# Substitutions in a minibinder against a bacterial SRPBCC domain-containing protein

Target sequence: MNVSSPNRVRHSYTQSLIASPEKVFPLLCPVRELDWARGWNPTMVRSHSGAAEADCVFTTPGTPDDTIWIITRHEPKQLRLEMAMVTPRRTVGKLEISLSGDGDNGTLAEVAYTHTSLGPAGDEFLQGFTHDWYQNFMEEWEAELNHYLSTGTKLPG

Starting binder sequence: ELTEKEEEARNERISEYTRLFTAMYREARNKSGEEGAKALEALLHAVLRQARRAPDPHEARYLRSLARQFRRRYERRTGRRVRIEELDDQ

The predicted pose of the binder on its target:
């Protein structure tokens, strides 16, 4: 067994969402994301409540294998959400979301992804997990949410 | 306060504008160099004009969020900064 420095990348982005944190937080859920996130396609969800909760486990399509998620922190009152996700033989990751009011009935959502490589496939994934890629990914998420918050429908196309 | 019909009409306008501006963005991205940069800048100002004309504060707020998004994409593509008071004073 060898111990070494990790190959690990973290990006963070602060989204500006046009509804209050109390309206936004419930939408950050593997079930509710079907309503607003384009291309979101969970294959399994295990939840007592039928929604996001601490210890909720869900899966999404992934490469080389499906990604397994667990919600490790779900605190509606503190507006904190954390998940771990494993793409076997590729990466182990963490999603951290903190919401706060923006002083104008909107939300500042700090969203951070961290991925640690498990080997060559993870190393290759991390080369594409750039600041510019993450920024575009977060901007798409922000646009999808703001459209849904405004209309109750998915952002087209 | 809006009625249900007025709210539905507002939501339909938002969806239509979003579809239009997204298509314009896609076209701007397909252009190269300075031509693409000018198209993105024109798109940004088109969204701002629509936000100023919005009959409803919710609609204006949404359109400003879209304008911030297009400004970020312009700045990332070009390395240039665009200061716009109505987006930066909130």
């Amino acid at each position: 067994m060898n111990v070494s420095s990790p190959n690990r990348v973290r990006h963070s982005y602060t989204q500006s969402l046009i509804a209050s944190p109390e309206k936004v937080f419930p939408l950050l859920c593997p079930v509710r994301e079907l309503d607003w996130a384009r291309g979101w396609n969970p294959t399994m969800v295990r939840s007592h409540s039928g929604a996001a909760e601490a210890d909720c486990v869900f899966t999404t399509p992934g490469t080389p294998d499906d990604t397994i998620w667990i919600i490790t922190r779900h605190e509606p009152k503190q507006l904190r959400l954390e998940m771990a996700m494993v793409t076997p033989r590729r990466t182990v990751g963490k999603l951290e979301i903190s919401l706060s009011g923006d002083g104008d009935n909107g939300t500042l959502a700090e969203v951070a992804y961290t991925h640690t490589s498990l080997g060559p496939a993870g190393d290759e994934f991390l080369q594409g997990f750039t600041h510019d890629w993450y920024q575009n990914f977060m901007e798409e998420w922000e646009a999808e949410l703001n459209h849904y918050l405004s209309t109750g429908t998915k952002l087209p196309g | 306060e809006l009625t249900e019909k007025e709210e539905e009409a507002r939501n339909e306008r938002i969806s239509e504008y979003t579809r239009l501006f997204t298509a314009m963005y896609r076209e701007a991205r397909n252009k190269s160099g300075e031509e693409g940069a000018k198209a993105l800048e024109a798109l940004l100002h088109a969204v701002l004009r629509q936000a100023r004309r919005a009959p409803d504060p919710h609609e204006a707020r949404y359109l400003r969020s879209l304008a911030r998004q297009f400004r970020r994409r312009y700045e990332r593509r070009t390395g240039r900064r665009v200061r716009i008071e109505e987006l930066d004073d909130q």

The site on this SRPBCC protein centers on a helical stretch running from acidic Glu139 and Glu142 to His147, Ser150 and Thr151, flanked by strand and loop residues. The binder meets it with helices 1 and 3. All structures and binding effects here come from computation, not measurement. Each step alters the template, the best design so far.

## Arginine 61 to leucine

If we swap arginine 61 to leucine, does the binder hold on any differently?

Prediction: Not really. On helix 3, leucine still rests against the target's Ile18 but cannot keep arginine's hydrogen bond to the target's Asp104 backbone, which seems dispensable. The template stays.

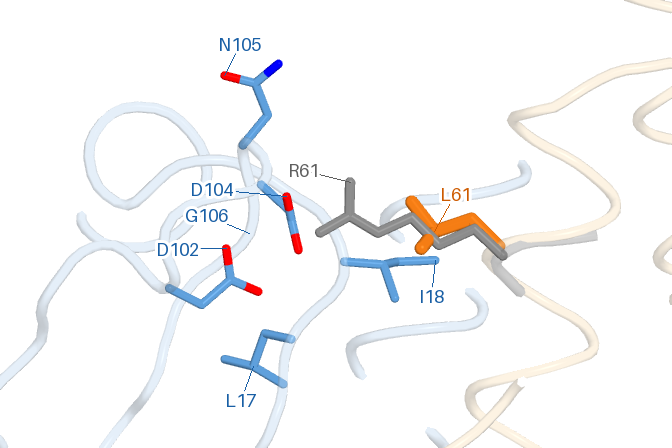
Arginine 61 to leucine near the target's Ile18 and Asp104, with the old side chain gray, the new one orange and target residues blue. Dashes in these pictures mark polar contacts in a single prediction; some don't hold up in repeat predictions, and the text doesn't count them.

## Arginine 26 to lysine

Does arginine 26 to lysine enhance affinity over the template?

Prediction: Yes, greatly. The helix 1 arginine has no lasting target contact, whereas lysine forms a salt bridge with the target's Glu140. Both are positive, so lysine's geometry presumably suits this carboxylate better. Binder Arg61 loses its backbone hydrogen bond. This becomes the template.

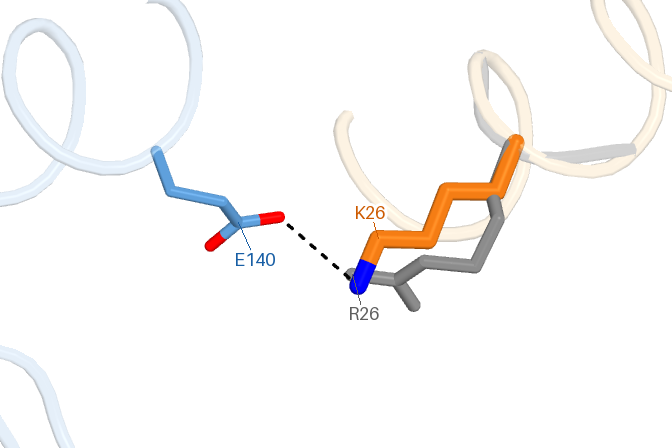
Arginine 26 to lysine beside the target's Glu140.

## Asparagine 11 to isoleucine

What binding outcome is expected from asparagine 11 to isoleucine?

Prediction: Likely much impaired. Both side chains touch the target's Thr151 from helix 1, but only asparagine hydrogen-bonds to its backbone. A polar group probably suits this helix end better than a hydrocarbon. The template stays.

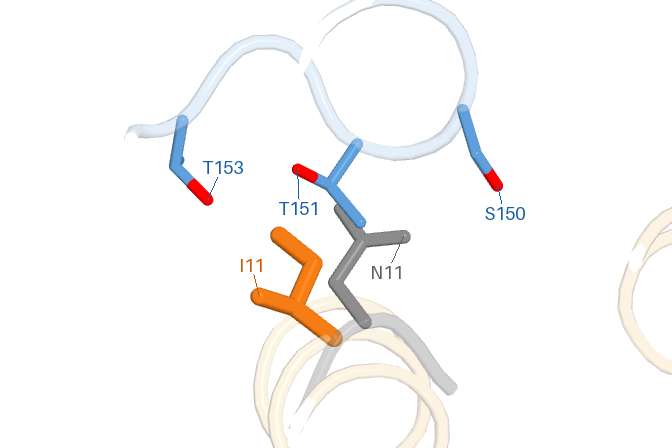
Asparagine 11 to isoleucine near the target's Ser150, Thr151 and Thr153.

## Isoleucine 14 to tyrosine

Could isoleucine 14 to tyrosine cost the binder some grip?

Prediction: Yes, a great deal. Isoleucine on helix 1 lies against the target's Thr151. The ring may be too bulky there, but the variant cannot be placed reliably, so that is conjecture. It is set aside.

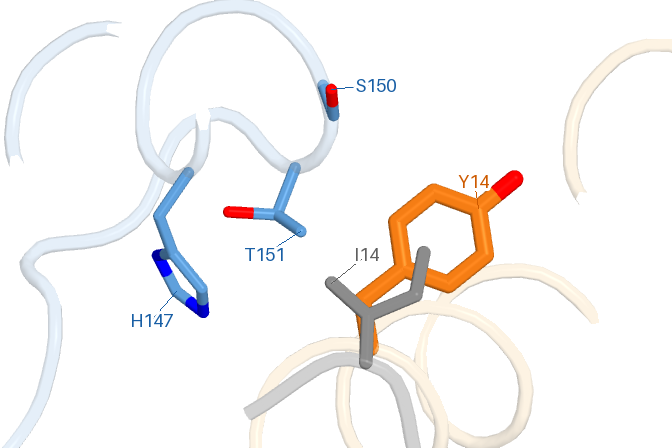
Isoleucine 14 to tyrosine near the target's His147, Ser150 and Thr151.

## Glutamine 90 to arginine

Glutamine 90 to arginine makes a better binder: agree or disagree?

Prediction: Disagree; it binds worse. The terminal glutamine only grazes the target's Asp104, and arginine finds no steady partner. Despite some gains elsewhere, binder Lys26 and Arg29 lose their salt bridges to the target's Glu140 and Glu139. That may explain the decline, though the link to the tail is unclear. The template stays.

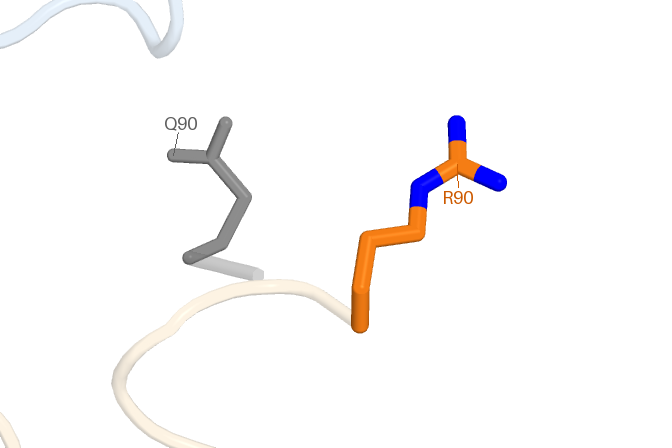
Glutamine 90 to arginine, with no target residue near enough to draw.

## Threonine 18 to proline and tyrosine 62 to glutamine

Would skipping threonine 18 to proline with tyrosine 62 to glutamine mean missing a better binder?

Prediction: No; binding declines sharply. The binder docks differently. Proline keeps threonine's contact with the target's Leu155 and adds Ala143, while glutamine trades tyrosine's packing on the target's Ile18 and Ser150 for Thr151. Proline may distort helix 1, or helix 3 may miss the ring; the effects cannot be separated. Neither is kept.

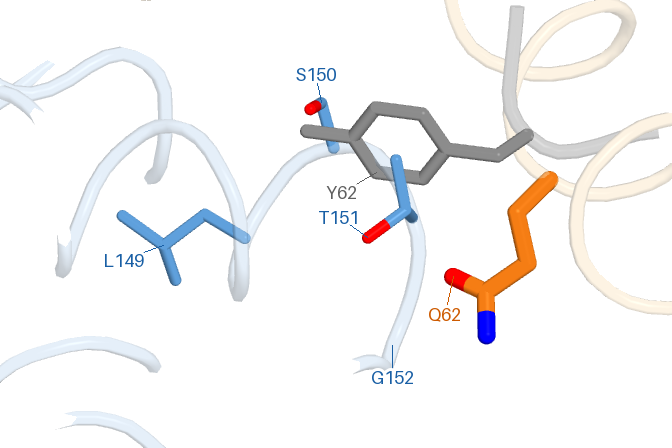
Tyrosine 62 to glutamine near the target's Ser150 and Thr151.

## Glutamine 69 to phenylalanine

With glutamine 69 changed to phenylalanine, does the binder hold on differently?

Prediction: Yes, less well. Glutamine on helix 3 lies against the target's Glu142. Phenylalanine instead meets the target's Glu140, Ala143 and Leu155 in a different pose, suggesting that the original, polar surroundings suit a ring poorly. The template stays.

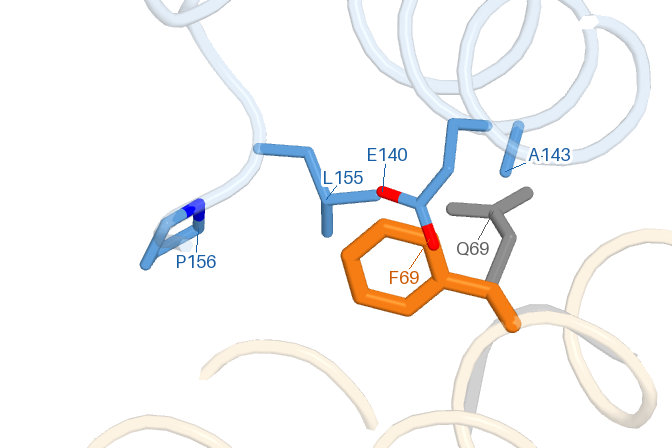
Glutamine 69 to phenylalanine near the target's Glu140, Ala143 and Leu155.

## Histidine 58 to asparagine

Does histidine 58 to asparagine enhance affinity?

Prediction: No, it diminishes it. From helix 3, histidine packs against the target's Ser150 and hydrogen-bonds to both its side chain and backbone. Asparagine keeps none of this, perhaps for lack of reach. Histidine is retained.

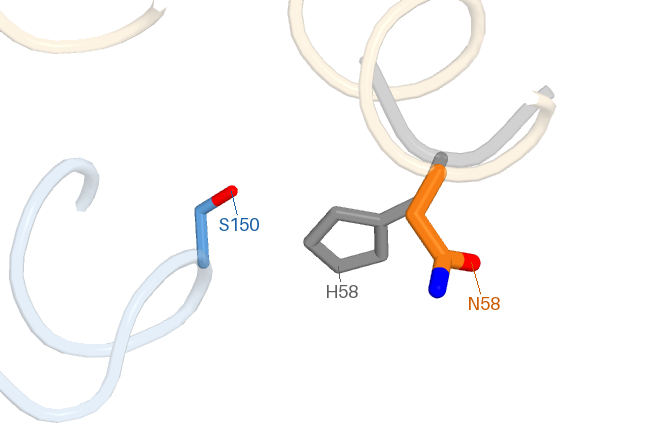
Histidine 58 to asparagine beside the target's Ser150.

## Arginine 76 to glutamine

What is the expected outcome of arginine 76 to glutamine?

Prediction: Likely much improved. Arginine on helix 3 touches and hydrogen-bonds to the target's Tyr13, while glutamine has no stable partner, so local contacts do not explain the gain. Elsewhere, binder Thr18 reaches the target's Ala143, and binder Arg19 and Lys26 bond to the target's Pro156 backbone and Asn136. Binder Asn11, Tyr25 and Arg29 lose hydrogen bonds. This becomes the template.

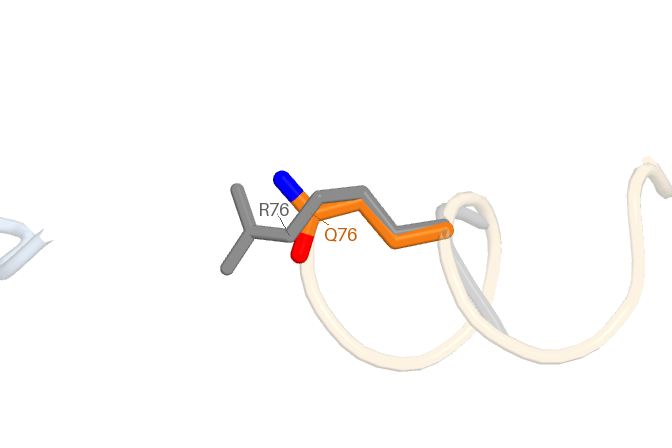
Arginine 76 to glutamine, with no target residue within drawing range.

## Arginine 29 to glutamine

Could arginine 29 to glutamine loosen the grip?

Prediction: Yes, severely. This helix 1 arginine lies along the target's Gln135 and Glu139 and forms a salt bridge with the latter. Shorter, neutral glutamine holds neither, the pose shifts and other contacts drop away, suggesting that arginine is an anchor. The template stays.

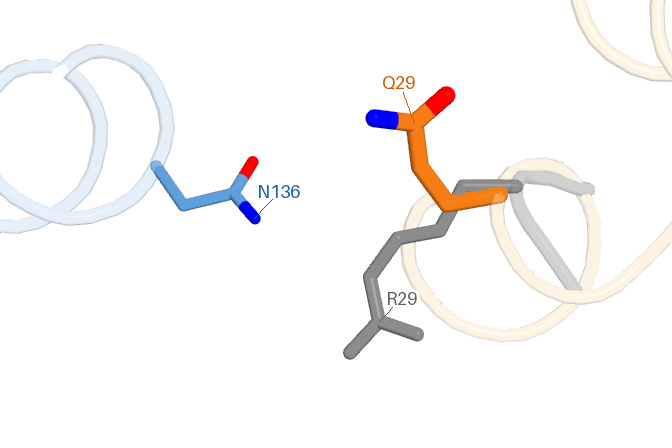
Arginine 29 to glutamine near the target's Asn136.

## Glutamine 69 to tyrosine

Glutamine 69 to tyrosine beats the template: agree or disagree?

Prediction: Disagree; it binds far worse. Glutamine now touches the target's Ser16 and hydrogen-bonds to Glu142. Like phenylalanine, tyrosine meets the target's Glu140, Ala143 and Leu155 in another pose, adding a bond to the Pro156 backbone. Ring bulk looks like the shared problem. Glutamine is retained.

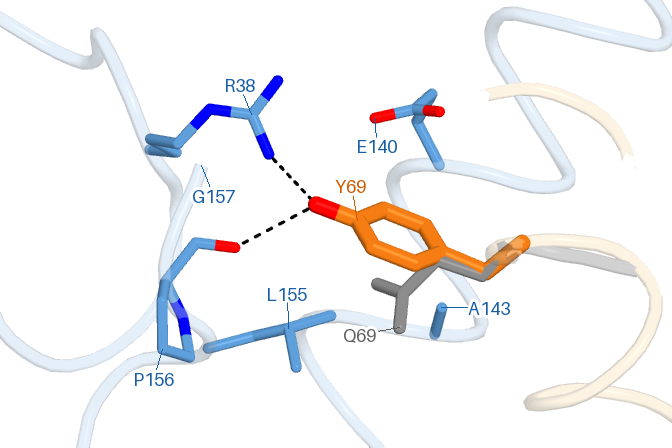
Glutamine 69 to tyrosine near the target's Glu140, Ala143, Leu155 and Pro156.

## Glutamine 69 to histidine and arginine 72 to lysine

Would passing over glutamine 69 to histidine with arginine 72 to lysine mean missing a better binder?

Prediction: No; binding falls steeply. Histidine touches the target's Ser16 and Glu142 but lacks glutamine's hydrogen bond. Lysine, a turn along helix 3, keeps the salt bridge to the target's Asp102 but loses arginine's bond to Ser16 and packing on Leu108. Either substitution could be responsible, and neither is kept.

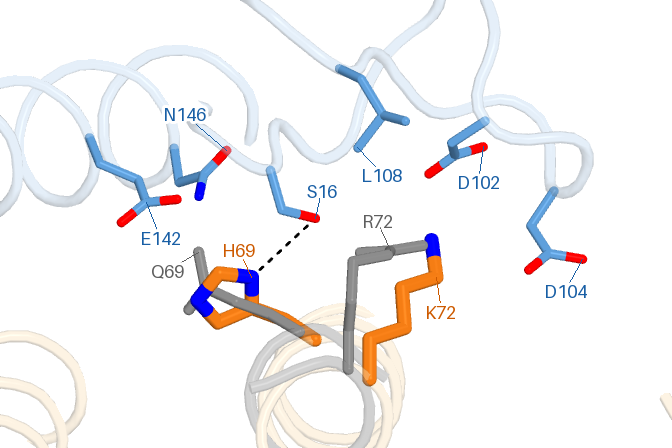
Glutamine 69 to histidine and arginine 72 to lysine near the target's Ser16, Asp102, Leu108 and Glu142.

## Threonine 18 to isoleucine

If we swap threonine 18 to isoleucine, does the hold change?

Prediction: Yes, it weakens greatly. Both residues touch the target's Ala143, His147 and Leu155, so the contacts offer no explanation. Threonine's small size or its hydroxyl may matter. The template stays.

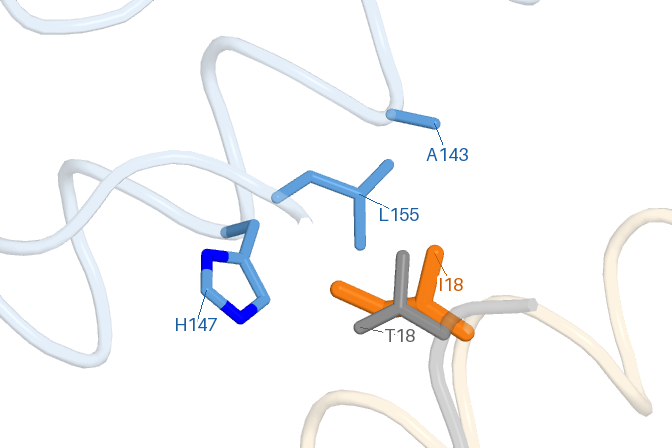
Threonine 18 to isoleucine near the target's Ala143, His147 and Leu155.

## Serine 15 to threonine and threonine 22 to glutamate

Does serine 15 to threonine with threonine 22 to glutamate enhance affinity?

Prediction: Yes, it does. On helix 1, Thr15 keeps serine's hydrogen bond to the target's His147 and contact with Pro156, and also packs against His147, plausibly through its extra methyl. Glu22 rests on the target's Ala143, which threonine only brushes. Binder Asn11 and Tyr25 regain hydrogen bonds as Arg19 and Lys26 lose theirs. Neither substitution can be credited alone, and both enter the template.

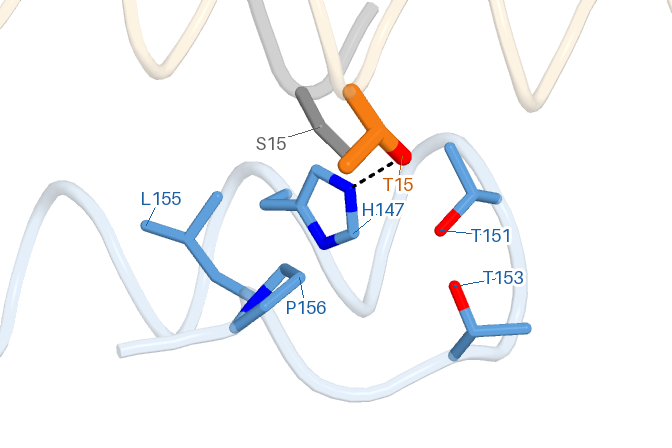
Serine 15 to threonine near the target's His147 and Pro156.

## Arginine 73 to tryptophan and glutamine 76 to phenylalanine

What should we expect from arginine 73 to tryptophan with glutamine 76 to phenylalanine?

Prediction: Likely comparable binding. On helix 3, tryptophan replaces a salt bridge to the target's Glu142 with hydrogen bonds to Glu142 and Tyr13 and broader packing. In this template, Gln76 touches the target's Tyr13 and bonds to the Thr14 backbone; phenylalanine keeps Tyr13 and adds Gln135 but forfeits the bond. With some packing lost elsewhere, the changes may cancel. The template stays.

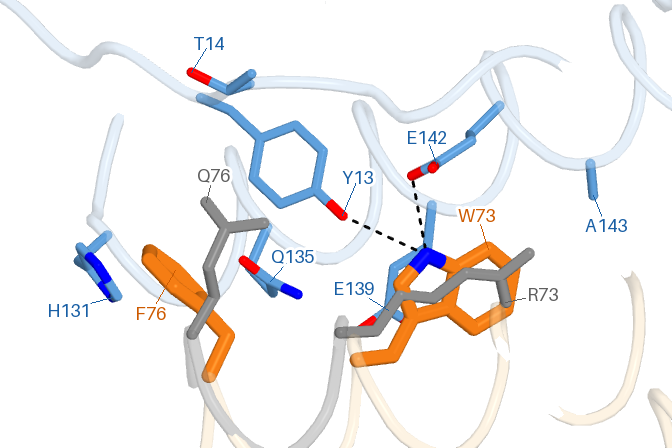
Arginine 73 to tryptophan and glutamine 76 to phenylalanine near the target's Tyr13, Gln135, Glu139 and Glu142.

## Glutamine 76 to lysine

Could glutamine 76 to lysine cost any grip?

Prediction: No, it stays about as before. Lysine reproduces glutamine's contact with the target's Tyr13 and bond to the Thr14 backbone, though binder Gln69 leaves the target's Glu142. Positive charge alone therefore seems not to explain arginine's poorer showing here. Glutamine is retained.

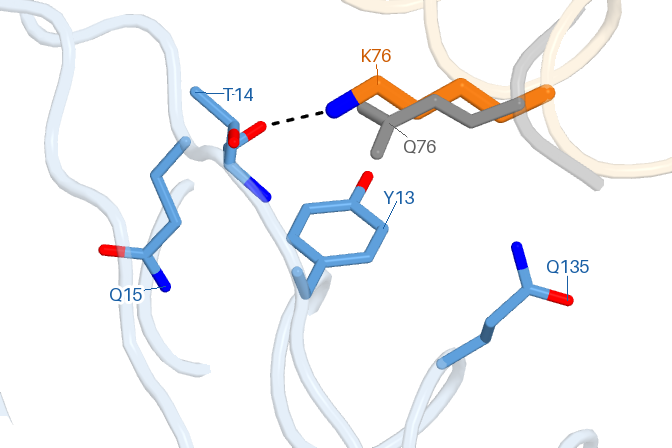
Glutamine 76 to lysine near the target's Tyr13 and Thr14.

## What this target wants

Best design overall: ELTEKEEEARNERITEYTRLFEAMYKEARNKSGEEGAKALEALLHAVLRQARRAPDPHEARYLRSLARQFRRRYEQRTGRRVRIEELDDQ

It carries serine 15 to threonine, threonine 22 to glutamate, arginine 26 to lysine and arginine 76 to glutamine. It is predicted to bind far better than the start, with a confidently modelled interface.

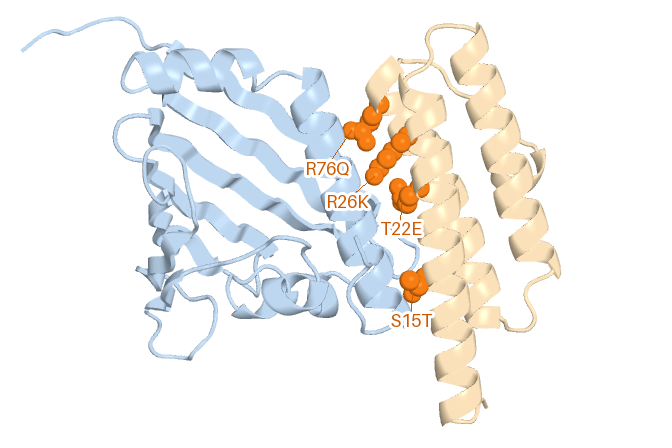
The final complex, with the target pale blue, the binder pale orange and substituted side chains as orange spheres.

The predictions favor positive side chains facing the target's acidic patch, especially binder Lys26 against Glu140 and Arg29 against Glu139. Binder Arg73 and Arg77 add salt bridges, though position 73 accepts tryptophan alongside Phe76.

Around the target's His147, Ser150, Thr151 and Leu155, they favor a close fit with well-placed polar groups: binder Asn11, Ile14, Thr18 and His58, with Tyr62 packing nearby and Thr15 and Glu22 supported as a pair. Binder position 69 does best as glutamine, 76 as glutamine or lysine rather than arginine, and 61 tolerates leucine.

The predictions argue against rings at binder positions 14 and 69, isoleucine at 11 or 18, shortening Arg29 or His58, and arginine at the C-terminus.